The nanobody covered a mixed surface on its target, an MqsR family toxin from a type II toxin-antitoxin system of Pseudomonadota. Much of the site lay on strands bearing aromatic, aliphatic and basic side chains, with loops and a helical stretch completing it.

Target sequence: MPVKRTPHHDLKAIQAKFADVDTLEITSKAARDAQKIGYSLEDIVDVVQALEPGDFIKSETAHNPPNHRLWHDTYNIPCDGLWLYLKFAGETLIDVVLTSFKEV

Starting nanobody: QVQLVESGGGLVQAGGSLRLSCAASGSIYIIGTMGWYRQAPGKQRELVAAIGVDGRTSYGDFVKGRFTISRGNAKNTVYLQMNSLSVEDTAVYYCAATSPYHERDNDPYWGQGTQVTVSS

Co-folded model of the target and the binder:
């Protein structure tokens, strides 16, 4: 499966799209996982804005089911006394969603 | 596969210092962020420190400036300098590292752990 070492979804564009709670696209599971560790939707937006290129881990296409057009961009960010895992999934910036937000 | 090897644990007097080391072996291009967790008997595992590829750090609240995480040359090695140790720091310390090749998205590689024991 393709894995690449640069983001598929431009980080600056992600940050612009998810600049506030009203524009944040997040799955129910990711929001619930964030809430369990004390993160509100506003806190999630703040973490997304704090992402830097060095936090990027990998980009790979979807495996289950396989989809060579659907890309998952994974980030790990040490912040706020935590070590967080974030994942963005989508074919393009139009449909990209934050699908994971949890501790490493 | 990545294997993490911890070293530097042991017995130390309260107020003393230890330096933990962790080296990742295997493919050198697969290591992302690295960090340390600890677990004392009967307690939940807790984050001690994490460090990103770019050097950004995060420390658990209990650290209170006493510990410093750093990352070595080639970014496959992490160190934890532990100063002003107290009995409450007694635990097994686990190295952890993320990798682009880990099939479980939220599952880092874990070391076997190294025991730190602080005597009063």

Residues were numbered sequentially along each chain, not by an antibody scheme. All structures were computed, and every statement about binding is a prediction from a modeled interface, not a measurement.

At the start, binder T33, Y37, L47, A50 and A96 gathered around target W83. CDR2 lay between target E52 and the segment from P78 to L82, while CDR3 reached target R5, K58, N76, Y85, K87, K102 and V104. Each mutant was built on and compared with the template, meaning the best design up to that point.

The first replacement, T98→M, changed a CDR3 threonine that lay against target N76 and hydrogen-bonded to it. It was predicted to stabilize the complex, and the mutant became the template. Methionine gave up the hydrogen bond but stayed against N76 and also reached target I57 and V104. The added nonpolar contact probably outweighed the lost polar one.

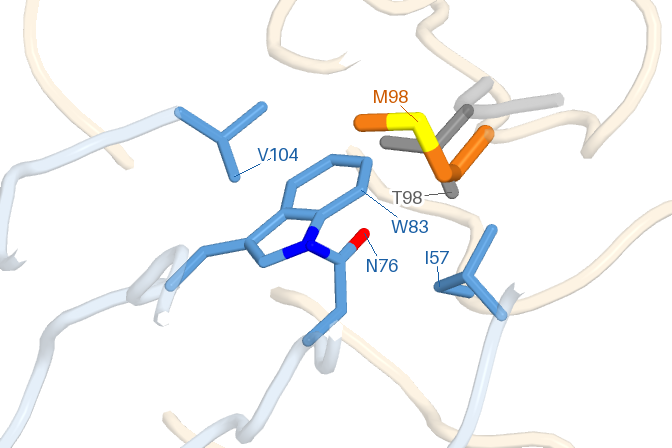
T98→M beside target I57, N76, W83 and V104, with the old side chain in gray, the new one in orange and target residues in blue. Only one of the repeated predictions is pictured each time, with dashes for its possible hydrogen bonds; the text follows the consensus of the predictions, so the two can differ.

Farther along CDR3, P100→W replaced a proline resting on target I57 and K58. The prediction was a strongly destabilized complex, so proline stayed. The mutant could not be placed reliably on the target, leaving its contacts unknown. Tryptophan may have been too bulky, and the loop may also have missed the backbone restraint that proline provides.

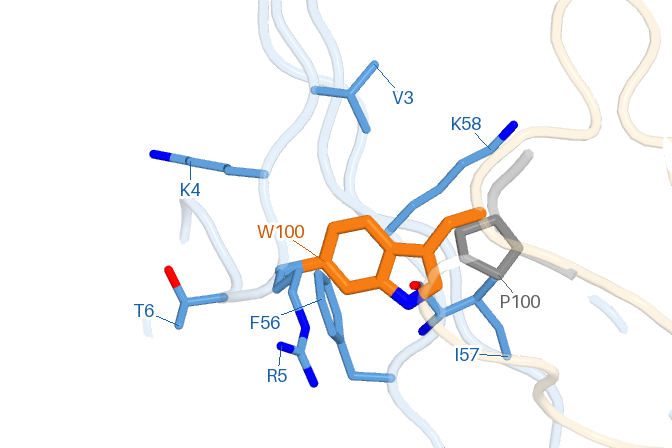
P100→W with nearby target residues, including R5, F56, I57 and K58.

D105→N turned a CDR3 carboxylate into an amide. The aspartate had formed a salt bridge with target K58 and touched Y85, though it also sat near the like charge of target E60. This replacement was predicted to destabilize the complex greatly and was dropped. No dependable binding geometry emerged. Because asparagine is nearly the same size as aspartate, the result suggested that the negative charge mattered here.

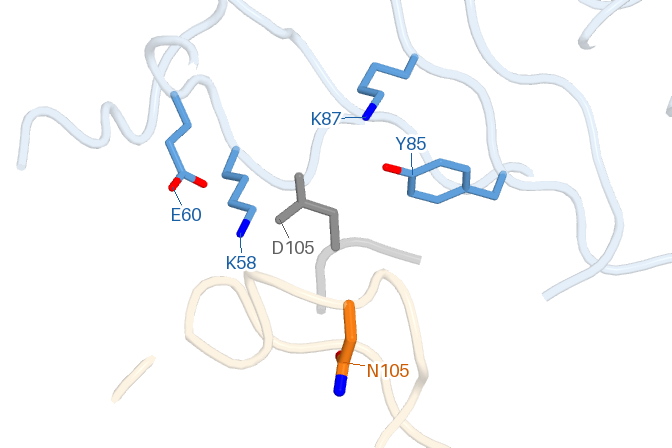
D105→N laid onto the template's pose, with target K58, E60, Y85 and K87.

One mutant combined G52→A in CDR2 with H102→N in CDR3. The glycine had only grazed target P78, and the histidine had done the same at target K58. Together the replacements were predicted to stabilize the complex, and both entered the template. Alanine settled against P78, while the backbone of N102 hydrogen-bonded to K58. Either could have supplied the gain, as could changes elsewhere. Binder Y101 gained a hydrogen bond to target R5, and binder N106 one to the backbone of target E103. Binder R56, meanwhile, lost its salt bridge to target E52, its bond to the backbone of target A50 and its contact with target I77.

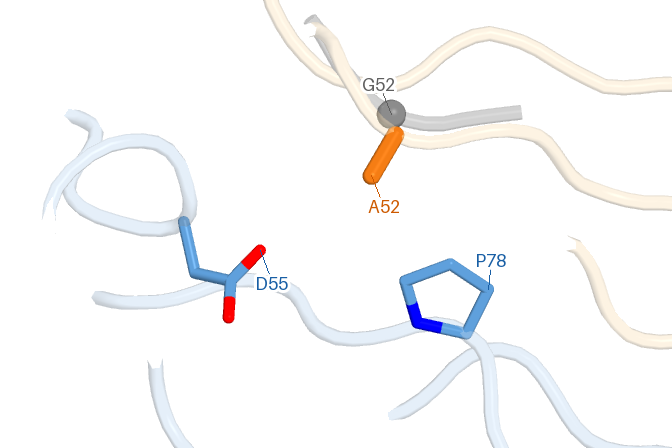
G52→A next to target D55 and P78.

R56→L removed a CDR2 arginine that still leaned on target E52 and paired with the charge of target D55. A large destabilization was predicted, and the template kept its arginine. The modeling gave no trustworthy arrangement of the two proteins. Leucine cannot form a salt bridge, so it was probably a poor partner for this acidic patch.

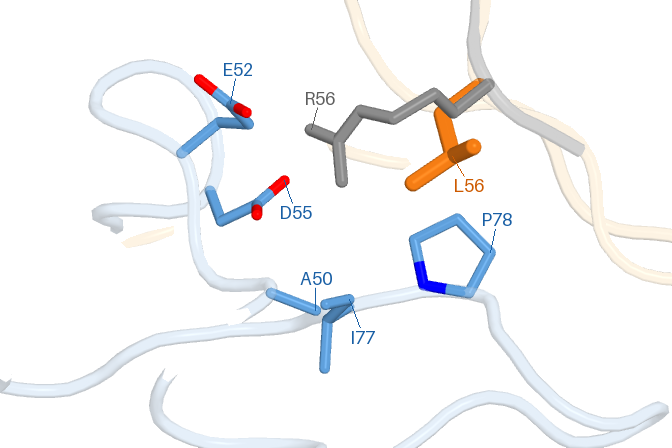
R56→L superimposed on the template's pose, near target E52, D55, I77 and P78.

In Y101→R, the CDR3 tyrosine that hydrogen-bonded to target R5 became an arginine. The complex was predicted to be far less stable, and the replacement was discarded. Where the mutant would sit remained uncertain. One plausible cause was repulsion, since the new positive charge was introduced near that of R5.

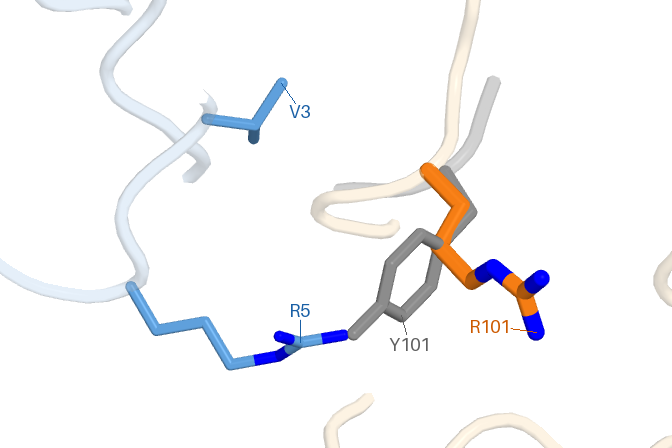
Y101→R with target V3 and R5.

N106→Q and P108→A were made together in CDR3. The asparagine had contacted target Y85, K102 and V104 and bonded to the backbone of E103, while the proline lay on target V104. The pair was predicted to destabilize the complex and was not kept. Glutamine held no lasting contact, and alanine only brushed V104. Binder M98 also lost V104, and binder D107 took over from D105 in packing against Y85. The hold on the target's C-terminal end seemed to loosen, although neither replacement could be blamed alone.

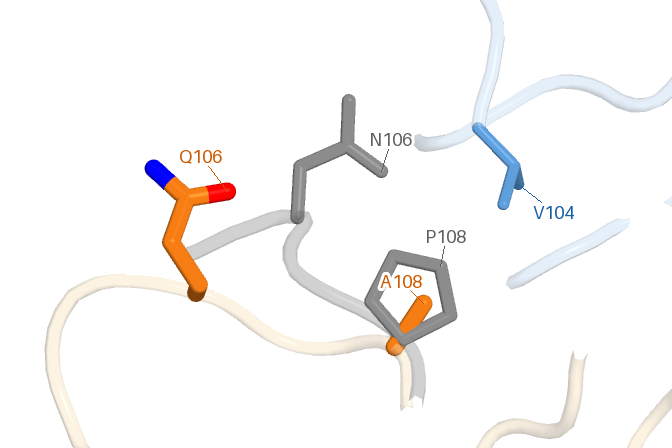
N106→Q and P108→A near target V104, with the template laid onto the mutant's pose.

The next mutant joined I30→S in CDR1 to R56→L. The isoleucine had rested against target R5, and the arginine had engaged target E52 and D55. This combination was predicted to destabilize the complex severely, leaving the template as it was. No reliable pose was found. Since R56→L alone had a similar effect, the result said little about serine at position 30.

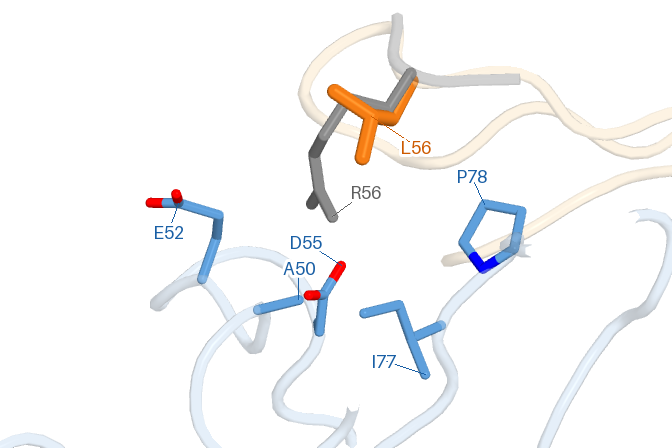
R56→L from the double mutant, laid onto the template's pose beside target E52, D55, I77 and P78.

D105→V put a branched, nonpolar side chain in place of the aspartate, which in this template formed a salt bridge with target K87 and both touched and hydrogen-bonded to Y85. Valine was predicted to destabilize the complex, so aspartate remained. The new residue merely skimmed target K58. Binder N106 exchanged its contacts with target K102 and E103 for a hydrogen bond to Y85, among other shifts. As with asparagine, losing the charge near the target's lysines was the likely cost.

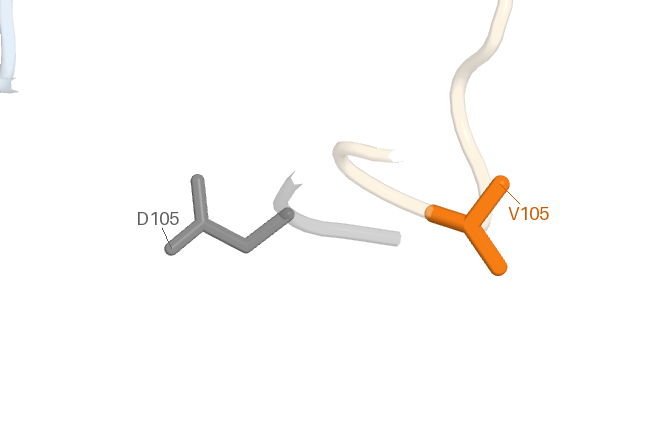
D105→V with the template laid onto the mutant's pose and no target residue close enough to draw.

S58→G removed the side chain of a CDR2 serine that fitted against target P78, C79 and G81 and hydrogen-bonded to the backbone of C79, G81 and L82. Predicted stability fell sharply, and the serine was retained. The mutant had no well-defined position on the target. A small hydroxyl group suits exposed backbone, and glycine probably sacrificed that fit while making the binder's own chain more flexible.

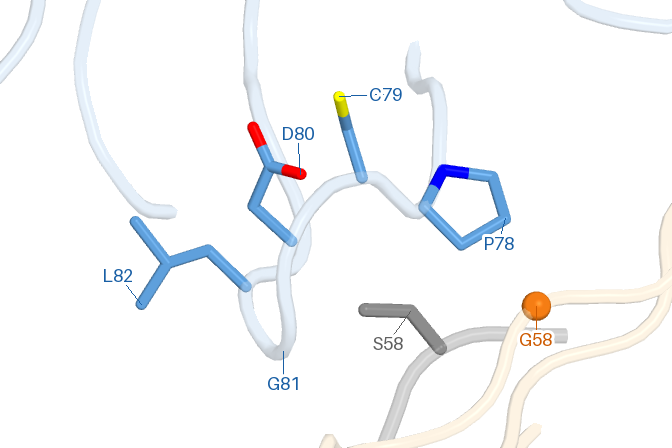
S58→G beside the target segment from P78 to L82.

I28→D in CDR1 was paired with A52→S in CDR2. The isoleucine had no persistent target contact, and the alanine sat on target P78. This mutant was predicted to stabilize the complex and became the template. D28 likewise made no lasting contact, and serine kept the packing on P78. Elsewhere, binder T33 lost contact with P78, binder Y101 lost its bond to target R5, and binder D54 came near the like charge of target D55. These contacts did not explain the gain, and the two replacements were not tested separately.

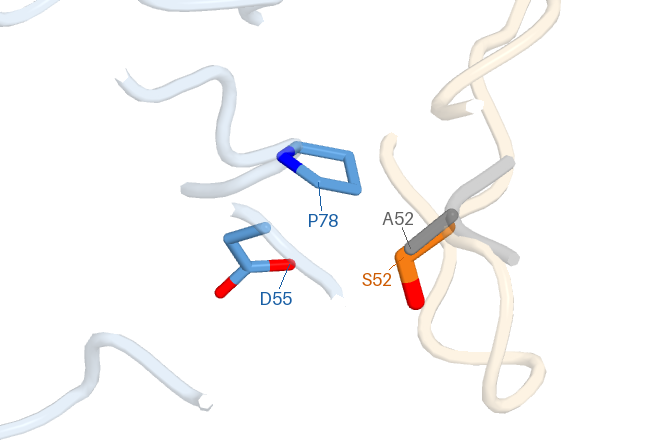
A52→S with target D55 and P78.

M98→H and P100→W brought two aromatic rings into CDR3. The methionine had spanned target I57, N76 and V104, and the proline now lay against target R5. The pair was predicted to destabilize the complex heavily, and neither was carried forward. Histidine retained only N76, whereas tryptophan spread over target V3, R5, F56 and I57. Binder N106 lost its bond to the backbone of target E103. Broader contact at one position was thus no guarantee of improvement. Tryptophan had already fared badly alone, so the share due to histidine was unclear.

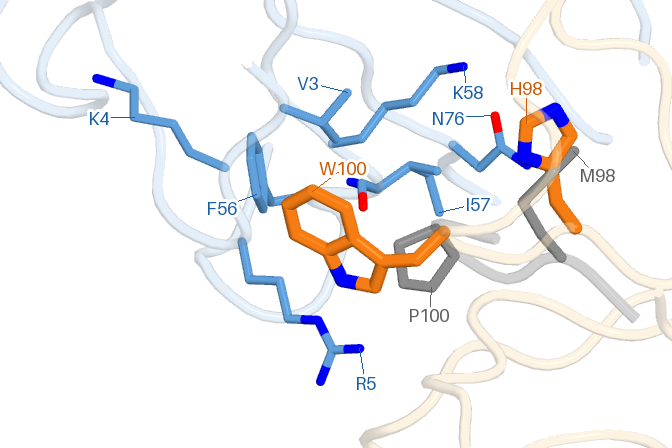
M98→H and P100→W among target residues including V3, R5, F56, I57 and N76.

T33→F changed a CDR1 threonine that touched target W83, and in the same mutant S52→P changed the serine on target P78. A much less stable complex was predicted, and the template stood. The new contacts could not be assigned with confidence. Phenylalanine may have crowded the space around W83, or proline may have distorted the CDR2 backbone.

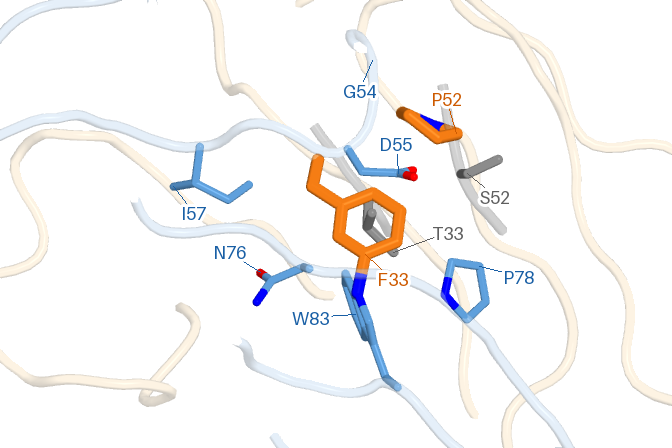
T33→F and S52→P with target residues including D55, N76, P78 and W83.

With D105→L, leucine replaced the aspartate that engaged target Y85 and K87. It was predicted to destabilize the complex greatly and was set aside. Leucine found no steady partner. Binder M98 lost target V104, and binder N106 lost target K102 and E103. New hydrogen bonds from binder Y101 to target R5 and from N106 to Y85 apparently did not compensate. Asparagine, valine and leucine differ in shape and polarity but all lack a charge, which pointed to the carboxylate as the useful feature.

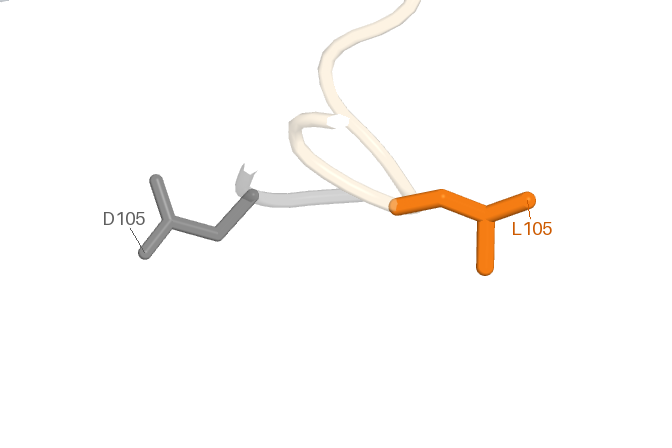
D105→L with the template superimposed on the mutant's pose and no target residue near enough to show.

Y101→G stripped the side chain from a tyrosine that, in this template, had no consistent contact with the target. Predicted stability was essentially unchanged, and the tyrosine was kept. Glycine made no steady contact either, while binder Y29 replaced I30 against target R5. The ring therefore seemed dispensable, suggesting that Y101→R had suffered more from adding arginine than from removing tyrosine.

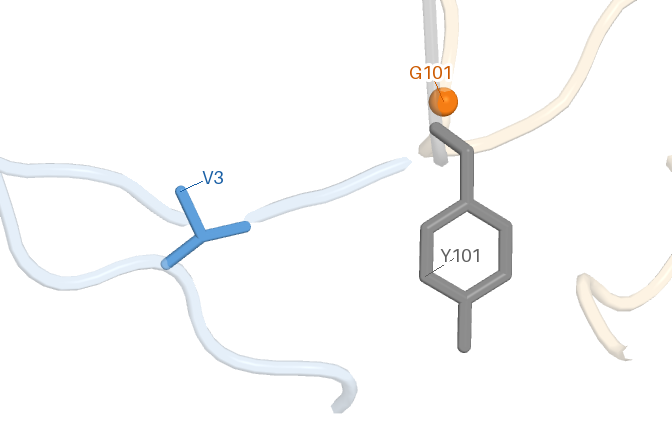
Y101→G near target V3.

I51→L and S52→Y altered neighbors in CDR2, where the isoleucine had made only glancing contact with target P78 and the serine lay against it. The mutant was predicted to destabilize the complex strongly, and both replacements were dropped. Modeling did not settle on a credible pose. Glycine, alanine and serine had all been accommodated at position 52, so tyrosine may have been too large, although an effect of leucine could not be excluded.

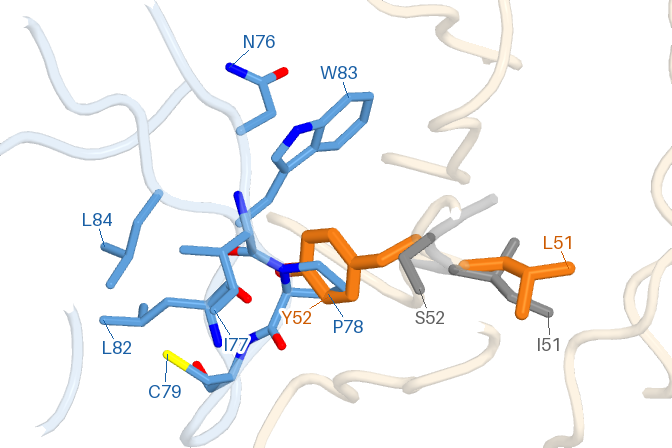
I51→L and S52→Y laid onto the template's pose, with target residues including N76, P78 and W83.

Another mutant carried G35→Y in CDR1 and P108→N in CDR3. The glycine had been just within reach of target W83, and the proline had rested on target V104. The prediction was a severe loss of stability, so neither was adopted. The binder's placement was too uncertain to interpret. Tyrosine may have intruded on the room occupied by W83, and asparagine may have been a poorer match for the nonpolar V104.

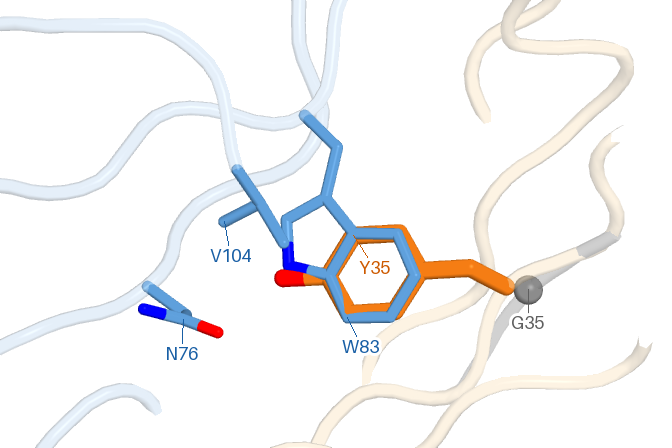
G35→Y placed on the template's pose, beside target N76, W83 and V104.

I30→L exchanged the CDR1 isoleucine on target R5 for its isomer. It was predicted neither to stabilize nor to destabilize the complex appreciably, and isoleucine stayed. Leucine touched R5 only lightly, which suggested that close packing here contributed little.

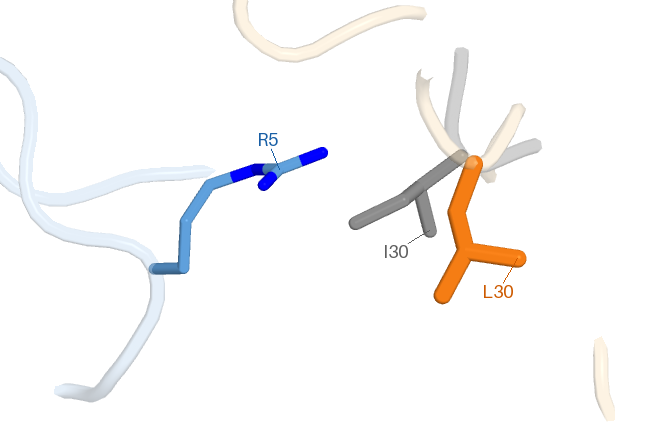
I30→L next to target R5.

M98→V and P100→D replaced the methionine lying across target I57, N76 and V104 and the proline on target R5. They were predicted to destabilize the complex and were not retained. Valine kept I57 and N76 but fell short of V104, while aspartate lay against R5 and formed a salt bridge with it. The new charge pair apparently did not repay the shorter reach at position 98, the loss of proline's rigidity, or both.

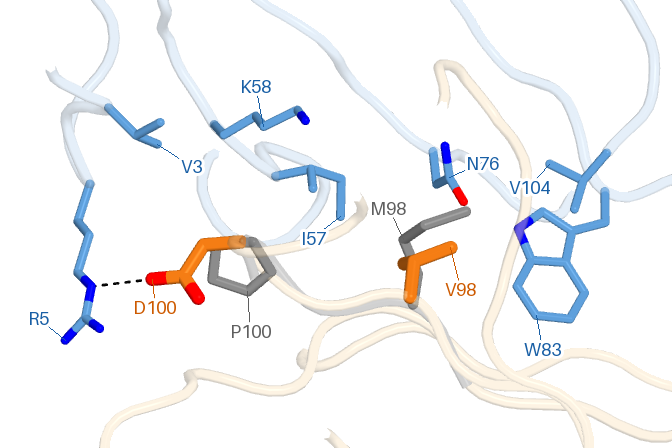
M98→V and P100→D with target residues including R5, I57, N76 and V104.

The best design in the series was therefore the template carrying I28→D, G52→S (by way of alanine), T98→M and H102→N. It was predicted to form a far more stable complex than the starting nanobody, and its interface was modeled with confidence.

Final nanobody: QVQLVESGGGLVQAGGSLRLSCAASGSDYIIGTMGWYRQAPGKQRELVAAISVDGRTSYGDFVKGRFTISRGNAKNTVYLQMNSLSVEDTAVYYCAAMSPYNERDNDPYWGQGTQVTVSS

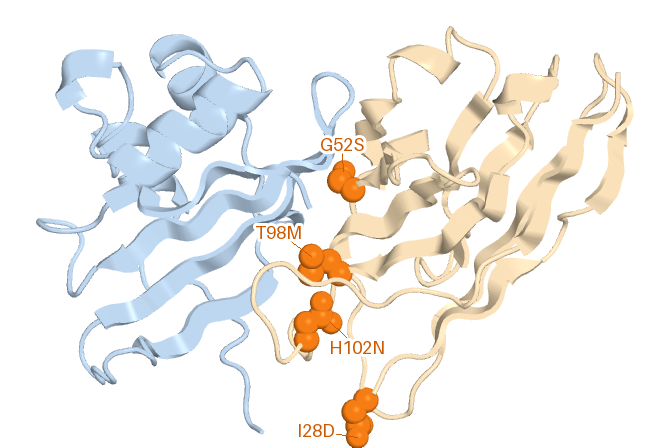
The whole final complex, with the target in pale blue, the binder in pale orange and side chains that differ from the start as orange spheres.

Overall, the predictions favored a binder that surrounded target W83 with T33, Y37, L47, A50 and A96 and matched the chemistry on either side. Single replacements gave the clearest support to four binder positions: a positive arginine at 56 for target E52 and D55, a serine at 58 for the target backbone from C79 to L82, a long nonpolar methionine at 98 for target I57 and V104, and a negative aspartate at 105 for target Y85 and the nearby lysines. Proline was also preferred at 100. Paired replacements suggested, less firmly, a small residue at 52 against target P78, and asparagine at 106 with proline at 108 along the target's C-terminal end.

The predictions tolerated leucine at binder position 30 and glycine at 101. They argued against removing the charge at 56 or 105, deleting the hydroxyl at 58, and placing tryptophan at 100 or arginine at 101. With less certainty, they also disfavored large aromatic side chains at 33, 35 and 52, where small residues appeared to leave room for target W83 and P78.